# Tuning a minibinder against cytidine deaminase

The starting design is an 84-residue helical minibinder that lays its second helix across cytidine deaminase, with its first helix alongside. All structures here are models, and the effects on binding are estimates that no experiment has checked.

Target: MDLLFQKAKEVSEKSYSPYSHFKVGSALKAASGTIYIGTNVENASYSLAQCAEGAAITAMVAGGDREISEILVYCDSGNVDLLCTPCGACRQKIREFATPQTKIYLSTKNGVQKTVTIEDLLPLSFGPENL

Starting binder: SPSEAERQARILIRMIRKDLDELERLIRDPNATTEEIISAVWRIHYYLDMLEFVLEVDPDEISEETKRQAREVIRRFEALEAQI

This is the structural model for those sequences.
């Protein structure tokens, strides 16, 4: 967890986030023990952006791994104390490669603030609001 | 006293409303730059993603009034985004 936090924080500084200025990083540990990282890449069109978690997953698959053991999301939300959370699309991307044991760590610059499992997120495969 | 989830939701709604007011002004301003509009849209998307997470993961921690306000800001953004 401390190593995942350090790697996610470090890669977040390389974020391409000229529009929101939210620097997001992600570090995941595959079931193999290999760590993969990703950061957000914004686009003028919101729908074309790549989230940090998705980038980390792409790196994992390219590295030959298919299963997430742990994944950490880090962001610095600036002057507001807000928890960085994966969007609906990123939650579905994580779900595709998760098991019931997969841990998802949600972080701010003050450290990990919330830990969830895919079981906590299973009802979120409904519609975006309340179905 | 309100839960942490309720506190987070209230902050997010306030931030979204501020950026919705700005976006509405920018859309009507012939001198607004494309970057200003894109930046406002991006901030609203980020805050809405966070708000939706709180509503979906901790729904019993959120008051019905706050849920109604959340639906209002979501609908308002959809309407404004359609104008872009």
């Amino acid at each position: 967890m401390d190593l995942l936090f350090q790697k996610a924080k470090e890669v977040s500084e390389k974020s391409y986030s000229p529009y929101s200025h939210f620097k997001v990083g992600s570090a995941l540990k595959a079931a193999s023990g290999t760590i993969y990282i990703g950061t957000n890449v914004e686009n003028a069109s919101y729908s074309l952006a790549q989230c940090a978690e998705g980038a980390a997953i792409t790196a994992m698959v390219a590295g030959g791994d298919r299963e997430i053991s742990e994944i950490l999301v880090y962001c610095d939300s600036g002057n507001v104390d807000l928890l960085c959370t994966p969007c609906g699309a990123c939650r579905q991307k994580i779900r595709e490669f998760a098991t019931p044991q997969t841990k998802i760590y949600l972080s701010t610059k003050n450290g990990v603030q919330k830990t969830v499992t895919i079981e906590d997120l299973l009802p979120l495969s409904f519609g975006p609001e309340n179905l | 006293s309100p839960s942490e989830a309720e506190r987070q939701a209230r902050i997010l709604i306030r931030m979204i409303r501020k950026d919705l007011d700005e976006l509405e002004r920018l859309i009507r301003d012939p001198n607004a730059t494309t970057e200003e509009i894109i930046s406002a849209v991006w901030r609203i998307h980020y805050y809405l993603d966070m708000l939706e997470f709180v509503l979906e993961v901790d729904p019993d921690e959120i008051s019905e009034e706050t849920k109604r306000q959340a639906r209002e800001v979501i609908r308002r953004f959809e309407a404004l985004e359609a104008q872009i």

On helix 2, the binder's Trp42 sits among target Tyr19, Glu42 and Tyr46, Phe53 lies near target Thr85 and Leu121, and Glu56 pairs with target Arg91. From helix 1, Gln8 hydrogen-bonds to the target backbone at Asp81 and Leu83. Each round mutates the best binder so far, called the parent.

## S39V + E52A

What do S39V + E52A do on helix 2? The design comes out behind in the prediction. Ser39 hydrogen-bonds to the backbone of target Tyr19, whereas valine, lacking a hydroxyl, can only lean on that residue. Position 52 has little contact either way, so the lost bond is a plausible cost.

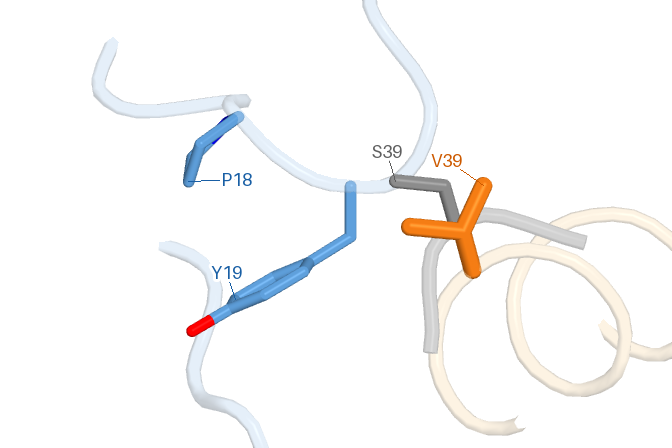
S39V near target Pro18 and Tyr19, with the old side chain gray, the new one orange and target residues blue. Throughout, dashed lines are the polar contacts of just the one model drawn; the description keeps to bonds found in a majority of the models.

## D49E + V57M

Do the longer side chains of D49E + V57M matter on helix 2? The prediction is about level with the parent. Glu49 stays against target Cys87 but loses the aspartate's hydrogen bond to target Tyr46. Position 57 trades target Leu121 for Asp120.

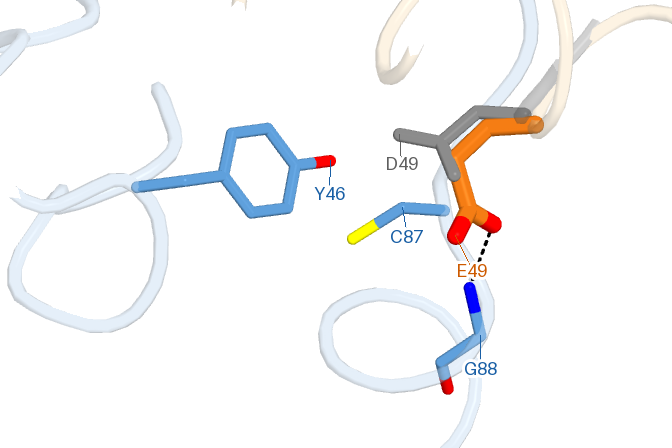
D49E beside target Tyr46 and Cys87.

## I11V + E56Q

How does I11V + E56Q fare? It roughly ties in the prediction. Val11 on helix 1 keeps target Leu82 and adds Val80. Neutral Gln56 replaces the salt bridge with hydrogen bonds to target Arg91 and the Leu121 backbone, suggesting that the charge is dispensable.

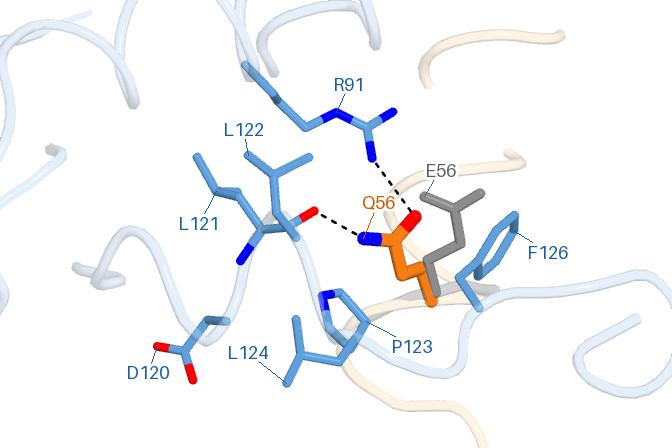
E56Q near target Arg91, Leu121 and Pro123.

## M50S + D58Y

What follows from M50S + D58Y? This pair comes out ahead in the prediction and becomes the parent. Met50 rests against target Leu82, while the small, polar serine hydrogen-bonds to target Thr85. In the loop after helix 2, Tyr58 replaces a salt bridge to target Lys114 with packing against it. Either change could supply the gain.

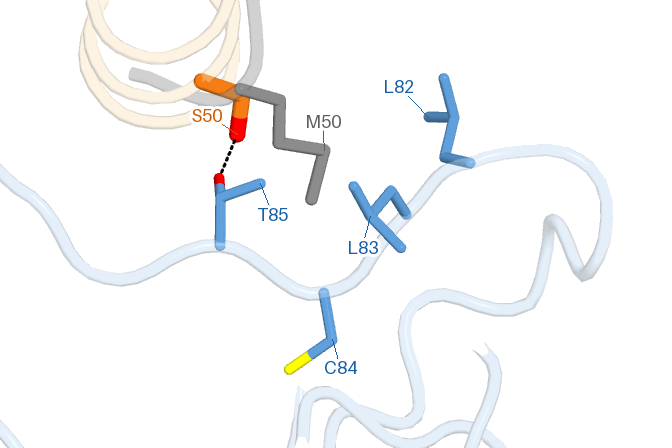
M50S beside target Leu82 through Thr85.

## W42I + S50T + Y58Q

Where does W42I + S50T + Y58Q land? Behind the parent, according to the prediction. Ile42 keeps target Tyr19 and Tyr46 but loses the tryptophan's reach to Glu42 and Ala49 and its hydrogen bond to the Asn43 backbone. Thr50 only grazes target Thr85, and Gln58 lets go of target Lys114, so all three sites lose something.

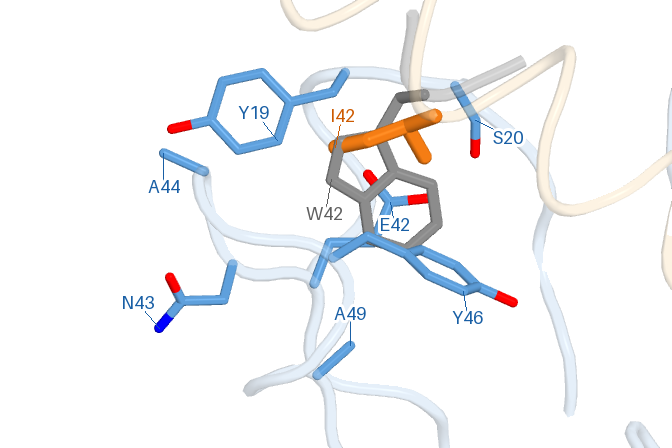
W42I among target Tyr19, Glu42, Asn43 and Tyr46.

## S39F + W42R + F53Y

What about S39F + W42R + F53Y, all on helix 2? The prediction puts it far behind, with no reliable placement on the target. New contacts cannot be read, but the mutations remove a hydroxyl bonded to target Tyr19, exchange a well-packed ring for a charge, and add polarity near target Leu121.

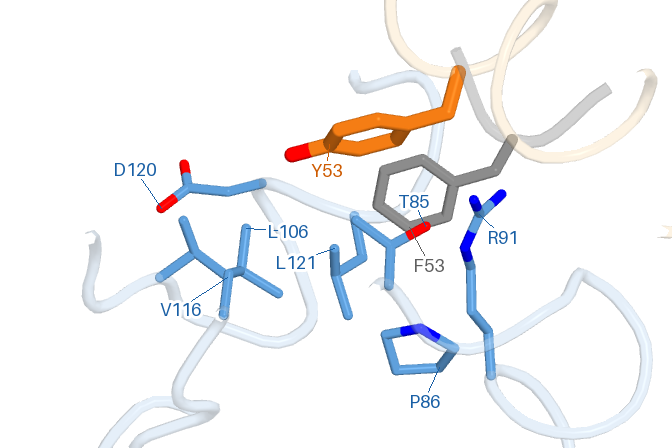
F53Y near target Thr85, Arg91 and Leu121.

## S39F + S50L + F53Q

How does the binder respond to S39F + S50L + F53Q? It comes out far behind in the prediction and sits differently. Phe39 loses target Tyr19, Leu50 meets target Phe22 and Cys84 instead of Thr85, and Gln53 moves to target Leu83. Losing the ring beside target Leu121 may help unseat the helix.

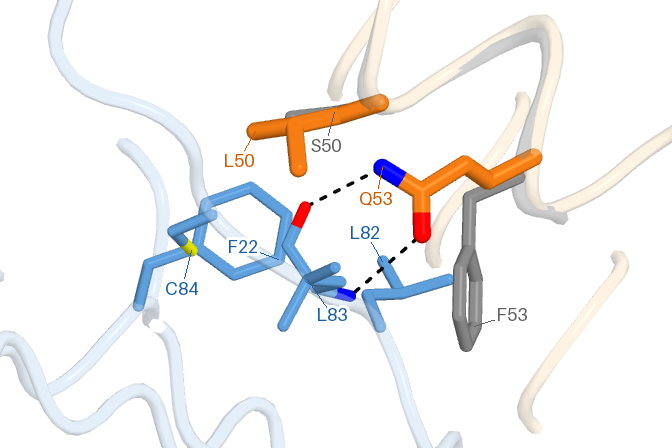
F53Q and S50L near target Phe22, Leu83 and Cys84, with the old binder laid onto the new pose.

## I11L + Y46E + F53A

And I11L + Y46E + F53A? The design falls far behind in the prediction, without a trustworthy pose. Leucine changes little chemically beside target Leu82, but glutamate replaces a ring against target Phe22, and alanine removes the ring at 53. Lost hydrophobic packing is a likely explanation.

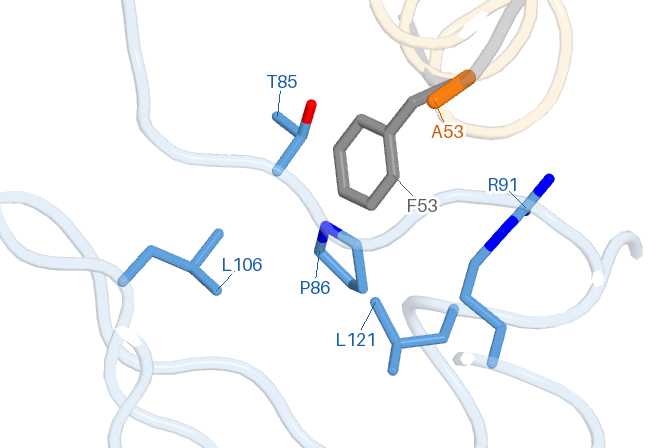
F53A laid onto the earlier design's pose, near target Thr85, Leu106 and Leu121.

## E4Y + Y46M + V54F

What does E4Y + Y46M + V54F bring? It comes out ahead in the prediction and is carried forward. Two previously idle positions now engage: Tyr4 on helix 1 meets target Lys114, and Phe54 on helix 2 meets target Leu83. Met46 keeps the tyrosine's contact with target Phe22, and Ser50 gains a bond to the target's Leu83 backbone. The broader interface probably helps.

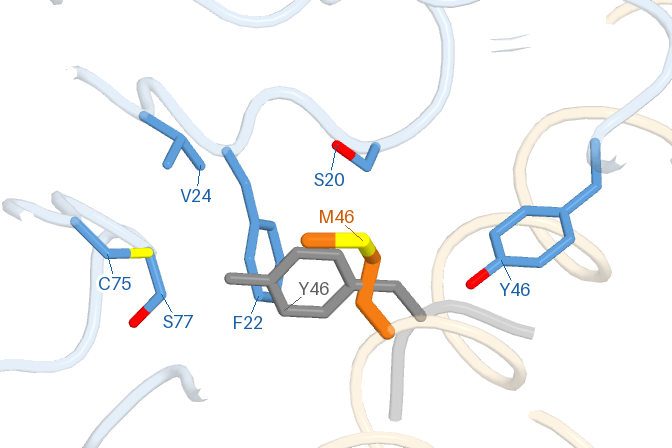
Y46M near target Ser20, Phe22 and Val24.

## I38V + R43N + Y47W

How does helix 2 take I38V + R43N + Y47W? The predicted result is behind the parent. Val38 retains target Tyr19 and Ala44, position 43 stays marginal, and Trp47 adds target Ser77 to Phe22 and Leu82. These contacts do not explain the decline.

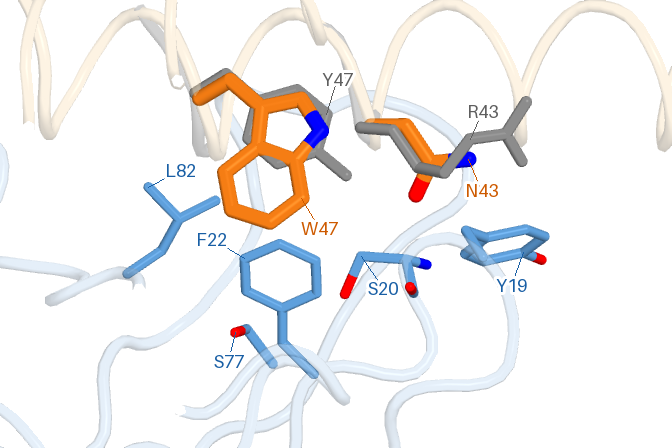
Y47W and R43N near target Tyr19, Phe22, Ser77 and Leu82.

## Y47F + R71W

Does Y47F + R71W change the balance? The prediction stays about even, and the parent is kept. Phe47 still touches target Phe22 and Leu82, so the tyrosine's hydroxyl seems unnecessary. Position 71, on helix 3, makes no lasting contact with either side chain.

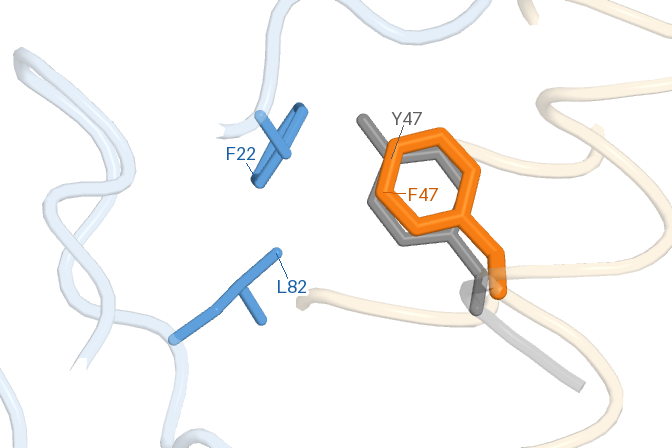
Y47F beside target Phe22 and Leu82.

## F54S + L55Y + I74Y

What happens with F54S + L55Y + I74Y? It ends up far behind in the prediction. Ser54 gives up the ring's contact with target Leu83, and Ser50 loses its backbone bond there. Positions 55 and 74 stay off the target, though bulkier residues there might disturb the binder's own fold.

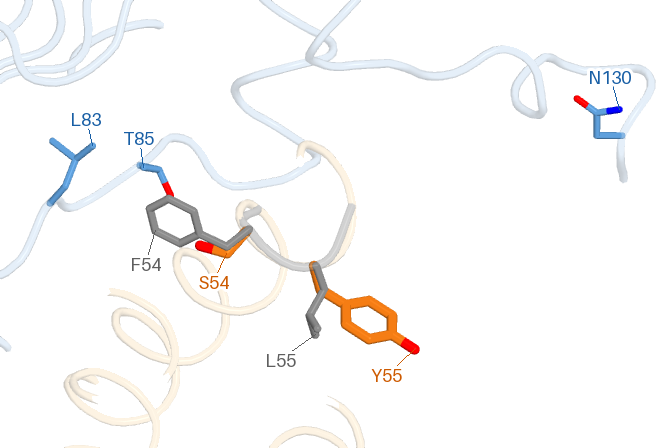
F54S and L55Y near target Leu83 and Thr85.

## L12S + V57L

How does L12S + V57L compare? It comes out ahead in the prediction and takes over as parent. On helix 1, Ser12 only brushes target Leu82, which Ile11 releases and Ser50 picks up. Leu57 contacts target Asp120, as the parent's valine does. A subtle repacking is possible, but the contacts offer no clear cause.

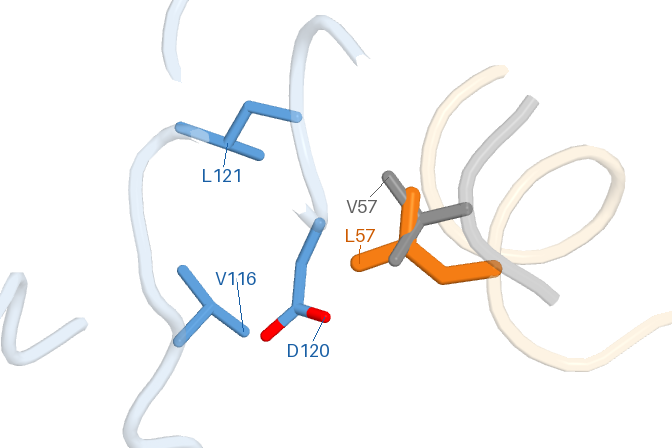
V57L near target Val116, Asp120 and Leu121.

## Y4D + S12Y + S50V

What comes of Y4D + S12Y + S50V? The prediction leaves it far behind. Asp4 largely loses the tyrosine's packing against target Gln113 and Lys114, and Val50 cannot make the serine's hydrogen bond to the target's Leu83 backbone. Tyr12 bonds to that backbone and contacts target Leu82, apparently without compensating.

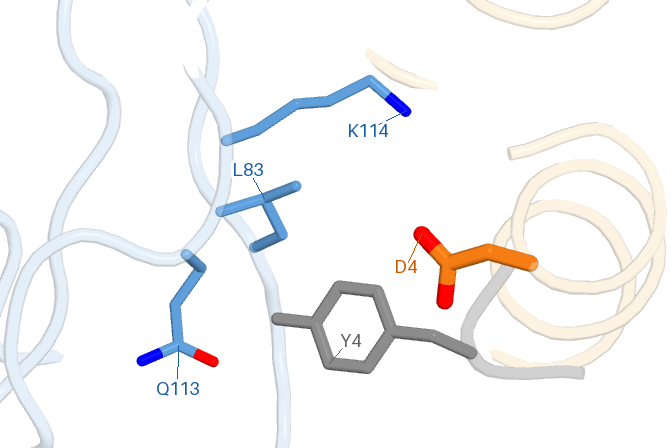
Y4D near target Leu83, Gln113 and Lys114.

## Q8A + L57F

Where does Q8A + L57F leave the binder? Far behind its parent in the prediction. Ala8 loses the glutamine's hydrogen bonds to the target backbone at Asp81 and Leu83. Phe57 spreads from target Asp120 to Arg91, Leu121 and Pro123. The missing bonds, crowding by the ring, or both could be responsible.

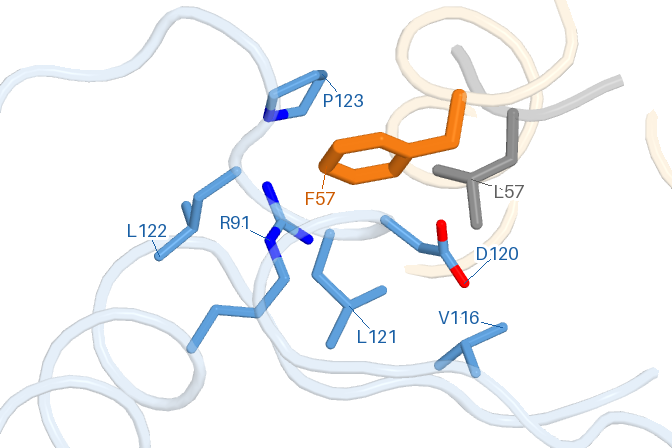
L57F among target Arg91, Asp120, Leu121 and Pro123.

## E35K + S39E + M46R

What do the charges of E35K + S39E + M46R do on helix 2? The design draws about level in the prediction, so the parent stays. Lys35 leaves target Tyr19, while Glu39 keeps the serine's contact with it. Arg46 retains target Phe22, hydrogen-bonds to Ser20 and forms a salt bridge with Glu42, with no net gain for the trio.

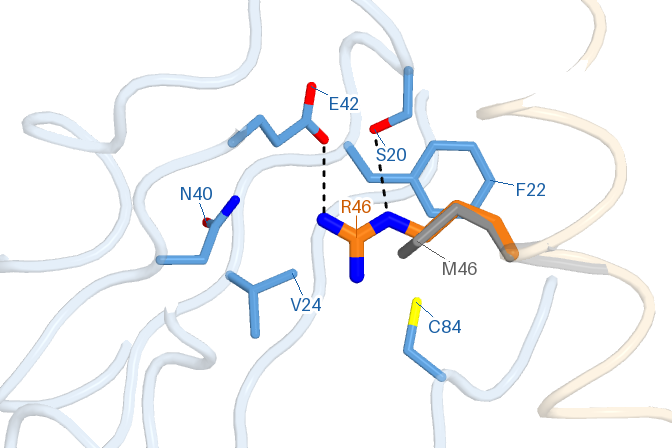
M46R near target Ser20, Phe22 and Glu42.

## The resulting design

The best design carries E4Y + L12S + Y46M + M50S + V54F + V57L + D58Y. It comes out far ahead of the start in the prediction, with a confidently modeled interface.

Final binder: SPSYAERQARISIRMIRKDLDELERLIRDPNATTEEIISAVWRIHMYLDSLEFFLELYPDEISEETKRQAREVIRRFEALEAQI

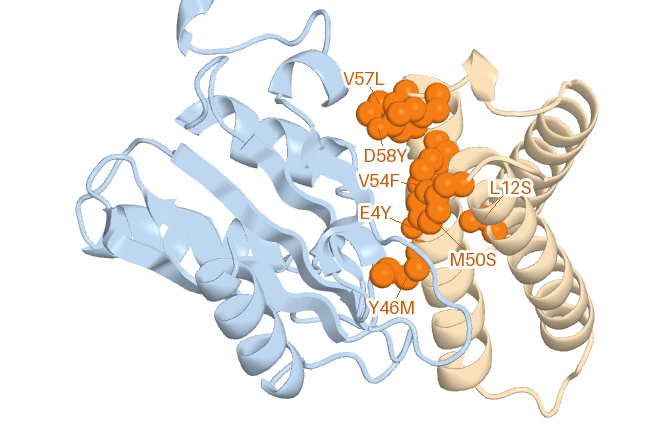
The final complex, with the target pale blue, the binder pale orange and side chains that differ from the start as orange spheres.

## What this target wants

Because the mutations come in groups, preferences at single positions are inferences. The predictions favor a hydrophobic face on helix 2: Trp42 among target Tyr19 and Tyr46, tyrosine or phenylalanine at 47 against target Phe22 and Leu82, Phe53 by target Leu106 and Leu121, and Phe54 against target Leu83. At the edge, they favor Tyr4 and Tyr58 against target Lys114.

The target's exposed backbone around Leu83 appears to suit polar partners, namely Gln8 and a small Ser50. Binder position 46 accepts tyrosine, methionine or arginine against target Phe22, position 56 takes glutamate or glutamine opposite target Arg91, and position 57 suits an aliphatic side chain such as leucine.

The predictions argue against replacing Trp42, Phe53 or Phe54, removing the hydrogen-bonding groups at 8 and 50, or placing phenylalanine at 39 or 57. Every design that does so comes out behind.